# Sequence swaps in a minibinder against an HTH hxlR-type protein

The target is an HTH hxlR-type domain-containing protein.

Target sequence: MLDPINNQCPVARALLVLGDRWALMILRDAFDGLRRFSELQKSLGLAKNILSSRLKLLVETGLLTLQPASDGSAYKEYVLTDKGRAVFPIVIGLRQWGEQFLFEAGETRSHLLDSAHGQPLQTLQVQAGDGRVVGPDDCLRRVVRHGVKPGRG

Starting binder: GGPADAERARRRFYGLLADPGASPDEVLDALDAYVRALSAIDRFDEAYRSVADFEEGIPDDRLTPEQQAELERIADAFLEADREYRQRQLLGL

Backbone model:
């Protein structure tokens, strides 16, 4: 169990689910349409029992669900839940940060494109309630005390 | 304890894995001991590698269902320990 301060932090709670060594990489592959164990294993290069254990964790935490294959085969598929799909902006943030800081000029890398127009995604931006683009110096973190509604983390 | 136990367990595990006369149960027992010793000193990257090395050396079709379940239990246990360790590091505990 988290201590009282970290139990009130939404980021700390998210990391109990997503801070696993492989969770975000499995979700990335799920967003790419990989759903079968063999597809995920080939993509991630993990020992079978490591991947199996990680997939069980994602099912137990509600990010994936295991269901019969859509093509009628005997194989089962790991399919994103609504909770799992909601992680997409986090994976995109990781991608865009990595693209900016972790590749040399001219280095081969994967690209993620808008499927409707074949173009790169815009850089993610954080906006205030009034639409202003904000950075970390424009935000204030507070904890709501007992007897008031919880606030931003 | 500690690094000496992990080194002894490493030698036993890889020695048995390379021994064509070793039973899968013997190799599984050695893997479990090695992974536990590594987990006790937070050397989880080596635990990941040891499970991969086991699977390469002894494919699933050479294991009984009970032995397959034991391998799964070993992997589940150390991966949970790794997850708990990483959570402690992230939360500063």
């Amino acid at each position: 169990m988290l201590d009282p301060i970290n139990n009130q932090c939404p980021v700390a709670r998210a990391l109990l689910v997503l801070g696993d060594r492989w969770a975000l990489m499995i979700l990335r592959d799920a967003f790419d349409g990989l759903r079968r164990f063999s597809e995920l294993q080939k993509s991630l290069g993990l020992a079978k029992n490591i991947l199996s254990s990680r997939l069980k964790l994602l099912v137990e935490t509600g990010l994936l669900t295991l269901q019969p294959a859509s093509d009628g085969s005997a194989y089962k598929e790991y399919v994103l839940t609504d909770k799992g799909r909601a992680v997409f902006p986090i994976v995109i943030g990781l991608r865009q940060w990595g693209e900016q800081f972790l590749f040399e000029a001219g280095e081969t890398r994967s690209h993620l494109l808008d499927s409707a127009h074949g173009q790169p995604l815009q850089t993610l931006q954080v906006q205030a309630g009034d639409g202003r683009v904000v950075g970390p110096d424009d935000c204030l973190r507070r904890v709501v005390r007992h007897g008031v509604k919880p606030g931003r983390g | 304890g500690g690094p000496a136990d992990a080194e002894r367990a490493r030698r036993r595990f890889y020695g048995l894995l390379a021994d064509p006369g070793a039973s899968p149960d013997e190799v599984l027992d050695a893997l479990d001991a090695y992974v536990r010793a590594l987990s006790a000193i937070d050397r989880f990257d080596e635990a990941y590698r040891s499970v991969a090395d086991f699977e390469e050396g002894i494919p699933d079709d050479r294991l009984t269902p009970e032995q397959q379940a034991e391998l799964e239990r070993i992997a589940d246990a150390f991966l949970e320990a790794d997850r708990e360790y990483r959570q402690r590091q992230l939360l500063g505990l």

All structures and effects of sequence changes below are inferred from computer predictions, not measured.

## p.Leu71Ile/p.Leu90Gln/p.Leu91Lys

Q: Is the binder's interaction with the target likely to be reinforced by p.Leu71Ile/p.Leu90Gln/p.Leu91Lys?

A: No, it is predicted to be undermined. In the starting binder, Leu71 rests against target Asn49, Leu90 against target Leu15, and Leu91 against target Asn6 and Ala12. The variant cannot be placed reliably. Polar side chains at 90 and 91 probably suit that largely nonpolar patch poorly, though no swap is isolated. The start remains the incumbent, the best design so far.

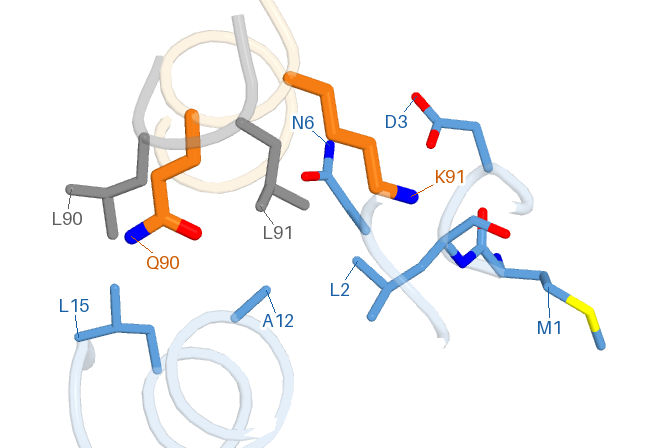
The p.Leu90Gln/p.Leu91Lys swaps are overlaid on the earlier pose, with old side chains gray, new ones orange, and target residues, including Asn6, Ala12 and Leu15, blue. Here and below, any dashes link polar atoms that lie close in one sampled model; the text goes by what most predictions agree on, which may be fewer bonds.

## p.Tyr48Phe/p.Asp60Tyr

Q: Could you say whether p.Tyr48Phe/p.Asp60Tyr is favourable for binding?

A: It is predicted to be strongly unfavourable. The incumbent's Tyr48 lies against target Arg21 and Ile50, while its loop residue Asp60 forms a salt bridge with target Lys48. The variant has no dependable pose. Losing the tyrosine hydroxyl, the negative charge or both could be responsible, and neither swap is kept.

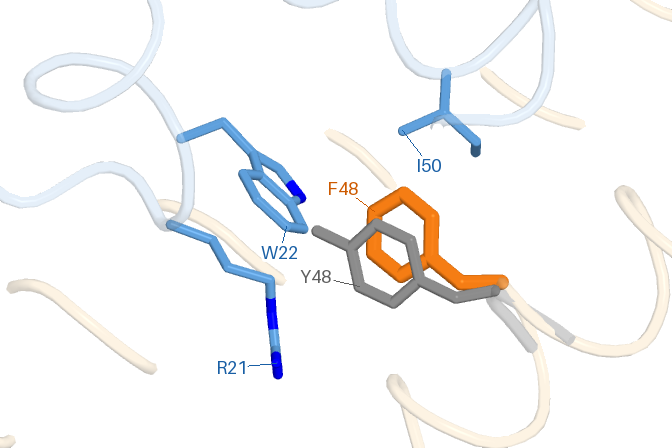
The p.Tyr48Phe swap is overlaid on the earlier pose beside target Arg21, Trp22 and Ile50.

## p.Leu71Glu

Q: Should the p.Leu71Glu variant bind worse than the incumbent?

A: Yes, it is expected to bind worse. Binder Leu71, in helix 4, touches target Asn49, and with glutamate there the binding arrangement becomes uncertain. A carboxylate may be costly to shield from water at this spot. Leucine stays.

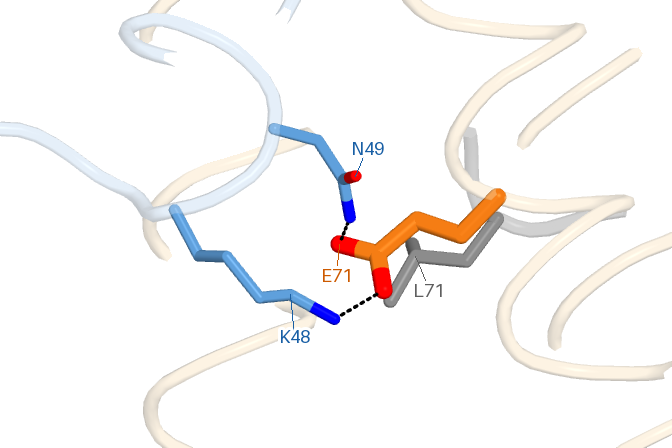
The p.Leu71Glu swap appears with target Lys48 and Asn49.

## p.Ala52Leu/p.Phe78Leu

Q: Does p.Ala52Leu/p.Phe78Leu weaken binding?

A: No, it greatly strengthens predicted binding. In binder helix 3, Ala52 only grazes target Ala47, whereas Leu52 sits against it. In helix 4, Leu78 retains little of Phe78's contact with target Ile50. Binder Val51 shifts from target Ile50 to Ala47, and binder Arg83 and Gln87 leave target Leu57 and Leu16, respectively.

Better nonpolar coverage of target Ala47 may outweigh those losses, or the smaller residue at 78 may let the binder settle differently. Neither swap can be credited alone, and both enter the new incumbent.

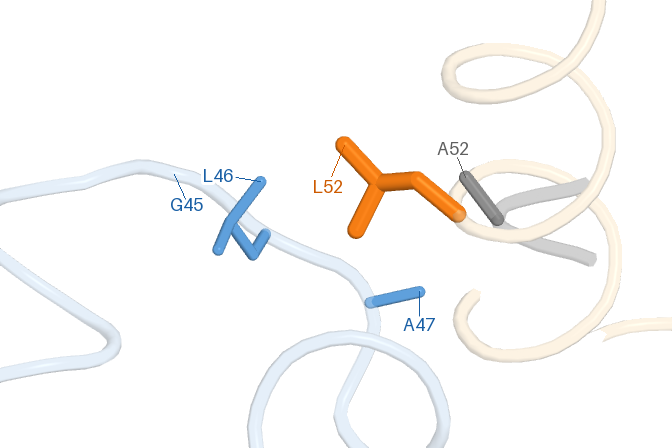
The p.Ala52Leu swap appears with target Gly45, Leu46 and Ala47.

## p.Ala75Pro

Q: Is p.Ala75Pro likely to reinforce the interaction?

A: No, the modelled interaction is severely undermined. Binder Ala75 touches target Asn49, and proline keeps that contact while adding target Ile50. However, proline lacks the amide hydrogen needed for helical hydrogen bonding, so strain in helix 4 plausibly outweighs the extra contact. Alanine stays.

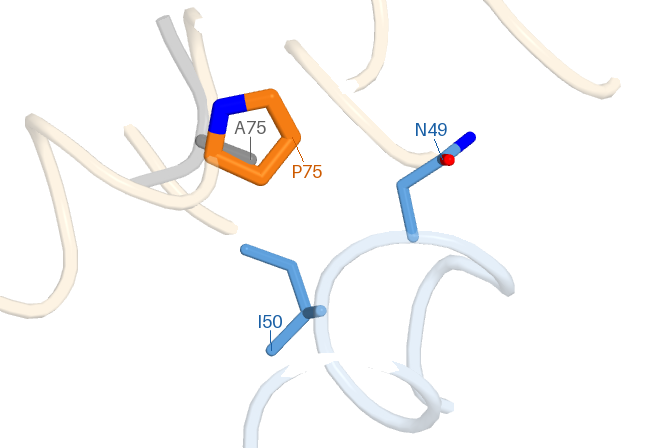
The p.Ala75Pro swap appears with target Asn49 and Ile50.

## p.Asp45Ala/p.Leu52Pro/p.Asp82Met

Q: Is p.Asp45Ala/p.Leu52Pro/p.Asp82Met a favourable change?

A: No, the prediction is very unfavourable. Binder Asp45 and Asp82 both form salt bridges with target Arg21, and binder Leu52 covers target Ala47. The variant, which finds no reliable placement, removes both charges and puts proline into helix 3. Lost charge pairing or a distorted helix could explain the result. The incumbent stands.

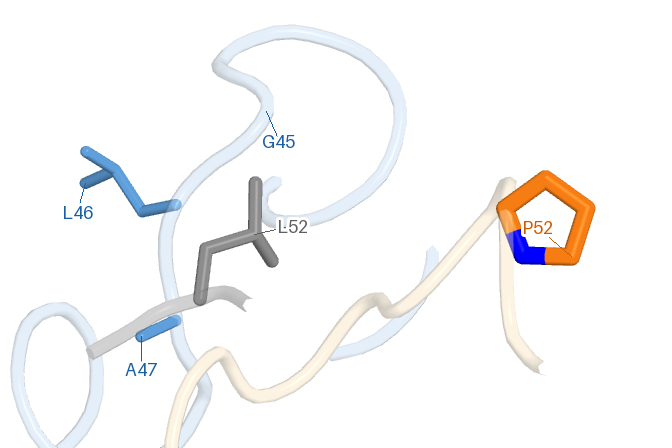
The p.Leu52Pro swap is overlaid on the earlier pose beside target Gly45, Leu46 and Ala47.

## p.Asp82Leu

Q: May I ask whether the p.Asp82Leu variant should bind worse than the incumbent?

A: Yes, it is predicted to bind far worse. Leucine resembles aspartate in shape but cannot replace its salt bridge from binder helix 4 to target Arg21, and no convincing complex emerges. This single swap suggests that the charge at 82 matters greatly. Aspartate stays.

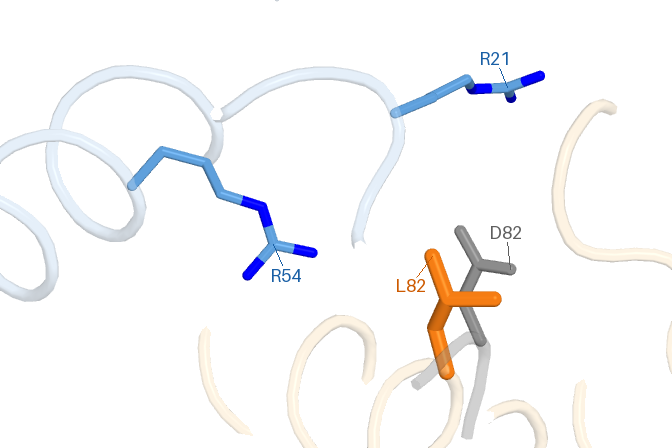
The p.Asp82Leu swap appears with target Arg21 and Arg54.

## p.Leu79Pro

Q: Does p.Leu79Pro weaken binding?

A: Yes, computed binding falls sharply. Binder Leu79 nestles against target Ile50 and Arg54, while the variant's contacts cannot be assigned with confidence. Proline probably both reduces that packing and bends helix 4. The swap is dropped.

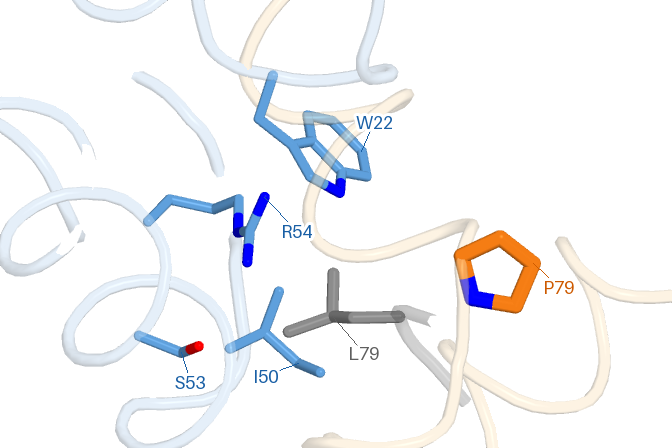
The p.Leu79Pro swap is overlaid on the earlier pose beside target Trp22, Ile50, Ser53 and Arg54.

## p.Tyr48Glu/p.Glu55Asp

Q: Is the interaction likely to be reinforced by p.Tyr48Glu/p.Glu55Asp?

A: No, it is predicted to be badly undermined. The incumbent's Tyr48 contacts target Arg21, Trp22 and Ile50. Its Glu55 lies along target Ala47 and Lys48, hydrogen bonding to the backbone of target Lys48 and Asn49 and to the Asn49 side chain. The variant has no trustworthy pose. Losing the aromatic ring is a plausible cause, although the shorter acid at 55 may contribute. Neither swap is kept.

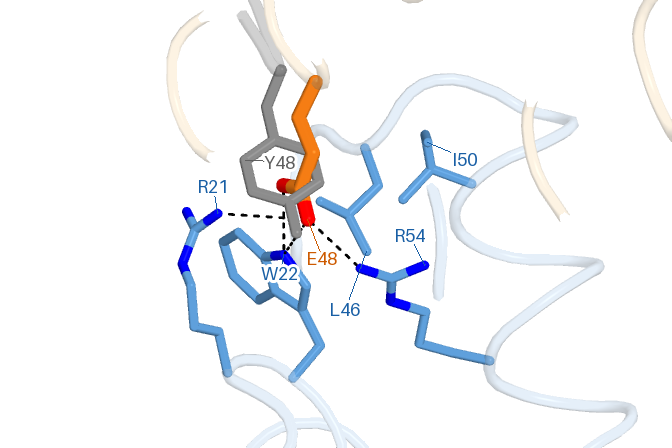
The p.Tyr48Glu swap appears with target Arg21, Trp22, Leu46, Ile50 and Arg54.

## p.Glu55Arg

Q: Could you say whether p.Glu55Arg favours binding?

A: It is expected to be highly unfavourable. Binder Glu55, in helix 3, accepts hydrogen bonds from the target backbone at Lys48 and Asn49. Arginine's side chain is a donor and would bring positive charge near that lysine, which may explain why the variant cannot be confidently positioned. Glutamate stays.

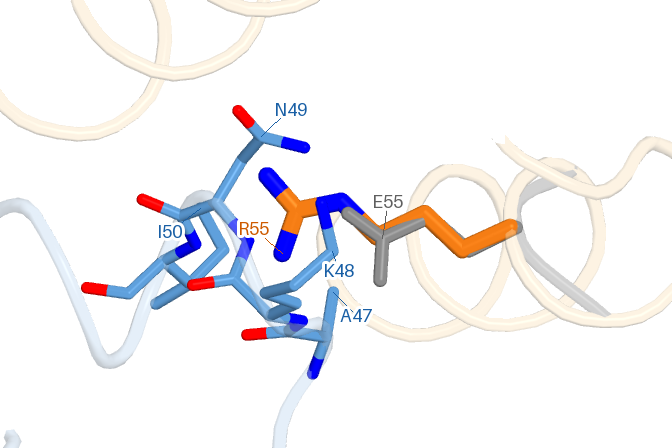
The p.Glu55Arg swap is overlaid on the earlier pose beside target Ala47, Lys48, Asn49 and Ile50.

## p.Glu72Arg

Q: Should the p.Glu72Arg variant bind worse than the incumbent?

A: No, it is predicted to bind better. Binder position 72, in helix 4, only brushes target Asn49 with either side chain, so the contacts do not explain the gain. The charge reversal might act at longer range or within the binder. This variant becomes the incumbent.

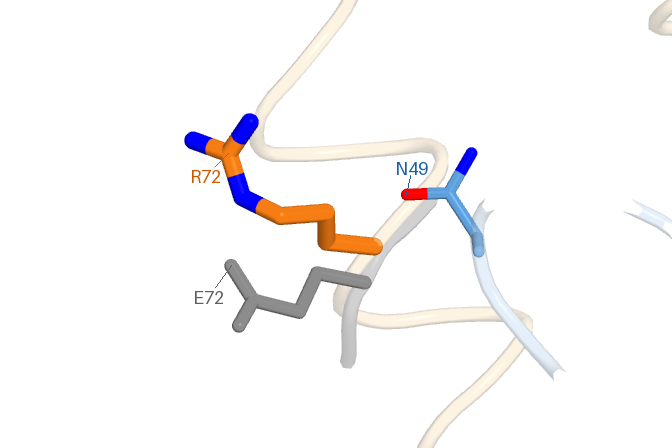
The p.Glu72Arg swap appears with target Asn49.

## p.Val35Leu/p.Gly57Ala/p.Arg86Met

Q: Does p.Val35Leu/p.Gly57Ala/p.Arg86Met weaken binding?

A: No, modelled binding strengthens. Binder positions 35 (helix 2) and 57 (helix 3) have no lasting target contact before or after. Binder Arg86, in helix 4, presses against the likewise positive target Arg21, whereas neutral Met86 just skims target Gly19, Asp20 and Arg21.

Elsewhere, binder Tyr48 gains a hydrogen bond to target Trp22, binder Asp82 adds packing against target Arg21, and binder Leu90 reaches target Gly19. Relief of charge repulsion is a reasonable inference, but no swap is tested alone. All three pass into the new incumbent.

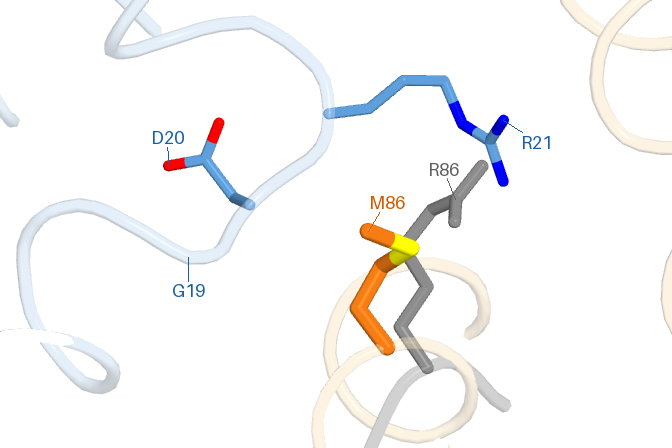
The p.Arg86Met swap appears with target Gly19, Asp20 and Arg21.

## p.Leu52Asp/p.Ala75Gln

Q: Is p.Leu52Asp/p.Ala75Gln likely to reinforce the interaction?

A: No, it is predicted to undermine it greatly. Binder Asp52 trades leucine's packing against target Ala47 for glancing contact with target Gly45, Leu46 and Ala47. Binder Gln75 still touches target Asn49, adding a hydrogen bond to it and contact with target Ile50.

Meanwhile, binder Val51 leaves target Ala47, and binder Tyr48 and Glu55 lose their respective hydrogen bonds to target Trp22 and the Asn49 backbone. Charge at 52 or bulk at 75 may unsettle the wider fit. The incumbent stands.

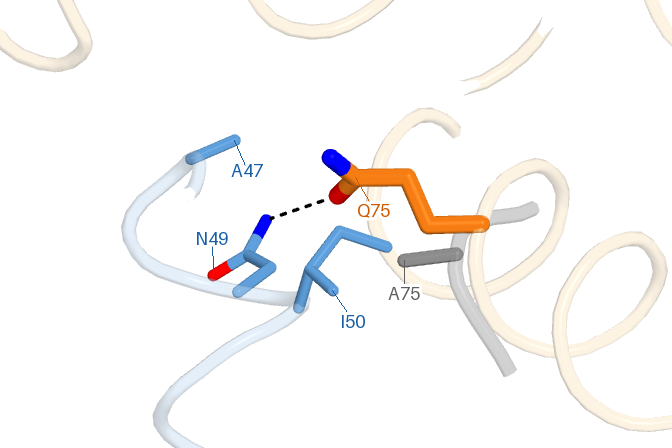
The p.Ala75Gln swap appears with target Ala47, Asn49 and Ile50.

## p.Asp45Ser

Q: Is p.Asp45Ser a favourable change for binding?

A: It is predicted to be about neutral. Binder Asp45, in helix 3, forms a salt bridge with target Arg21, while serine makes no persistent contact. That bridge seems dispensable, perhaps because binder Asp82 still pairs with the same arginine. The incumbent keeps Asp45.

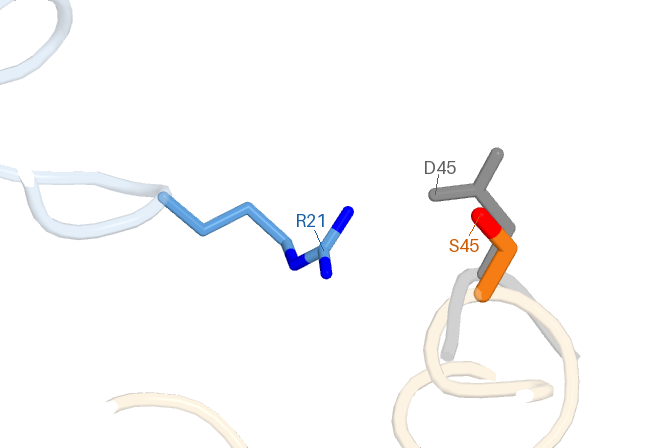
The p.Asp45Ser swap appears with target Arg21.

## p.Leu52Phe/p.Glu55Asp

Q: Should the p.Leu52Phe/p.Glu55Asp variant bind worse than the incumbent?

A: No, expected binding is about the same. Binder Phe52 meets target Gly45 instead of Ala47. The shorter binder Asp55 keeps contact with target Ala47 and the hydrogen bond to the Lys48 backbone, but loses its Lys48 packing and its bonds to Asn49. Binder Arg72 replaces Leu71 against target Asn49. Both swaps may be tolerated, or their effects may cancel. Neither is carried forward.

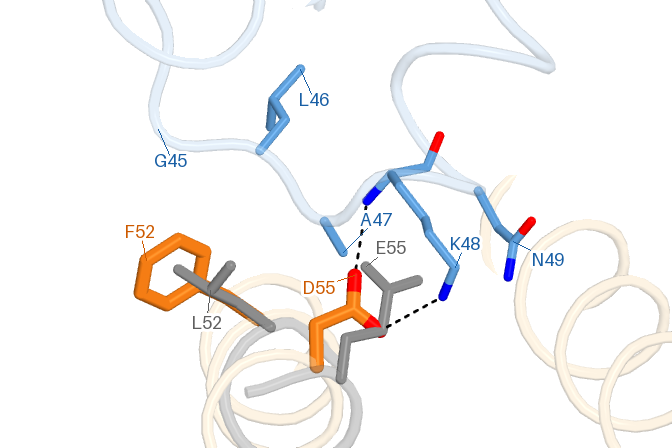
The p.Leu52Phe/p.Glu55Asp swaps appear with target residues Gly45 through Asn49.

## p.Ala57Gly/p.Arg72Lys

Q: Does p.Ala57Gly/p.Arg72Lys weaken binding?

A: No, it strengthens predicted binding. Binder position 57 returns to glycine, still without stable target contact, and binder Lys72 keeps arginine's positive charge and faint contact with target Asn49. The contacts offer no explanation. Both swaps are kept.

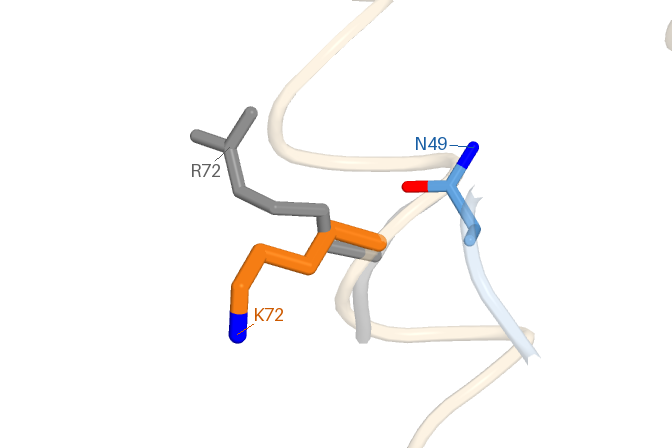
The p.Arg72Lys swap appears with target Asn49.

## The resulting design

The best design overall carries p.Val35Leu/p.Ala52Leu/p.Glu72Lys/p.Phe78Leu/p.Arg86Met. It is predicted to bind far better than the start, with a confidently modelled interface.

Final binder: GGPADAERARRRFYGLLADPGASPDEVLDALDAYLRALSAIDRFDEAYRSVLDFEEGIPDDRLTPEQQAELKRIADALLEADREYMQRQLLGL

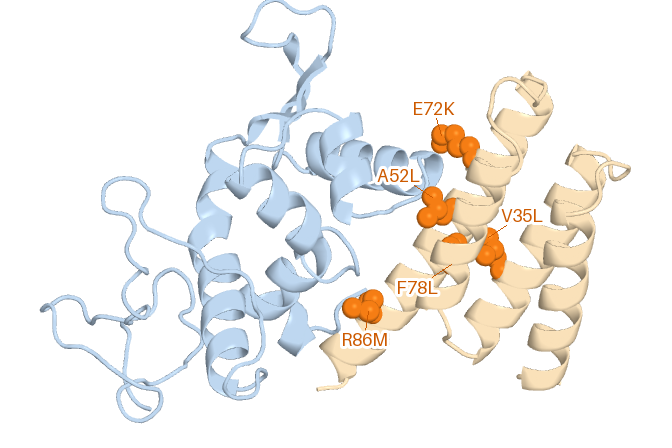
The whole final complex shows the target in pale blue, the binder in pale orange, and side chains that differ from the start as orange spheres.

## What this target wants from a binder

The predictions favour an interface carried by binder helices 3 and 4, with two well-placed acids: Asp82 paired with target Arg21, and Glu55 bonded to the target backbone at Lys48 and Asn49. Aspartate can serve at 55 alongside Phe52, and the charge at binder position 45 appears optional.

Around these, the favoured binders place Tyr48 against target Arg21, Trp22 and Ile50, a sizeable nonpolar residue at 52 by the target's Gly45 to Ala47 loop, and Leu79 against target Ile50 and Arg54. They retain Leu71 and a small Ala75 at target Asn49, Asp60 by target Lys48, and Leu90 and Leu91 on the patch around target Ala12, Leu15 and Leu16. They also favour a positive residue at 72 and carry Leu35, Leu78 and a neutral Met86. Support for binder positions 35, 48, 52, 60, 78, 86, 90 and 91 comes only from combined swaps.

The predictions argue against proline in the binder's contact helices, arginine at 55, glutamate at 71 and a nonpolar residue at 82. Less directly, they discourage acids at 48 or 52, polar residues at 90 and 91, and positive charge beside target Arg21.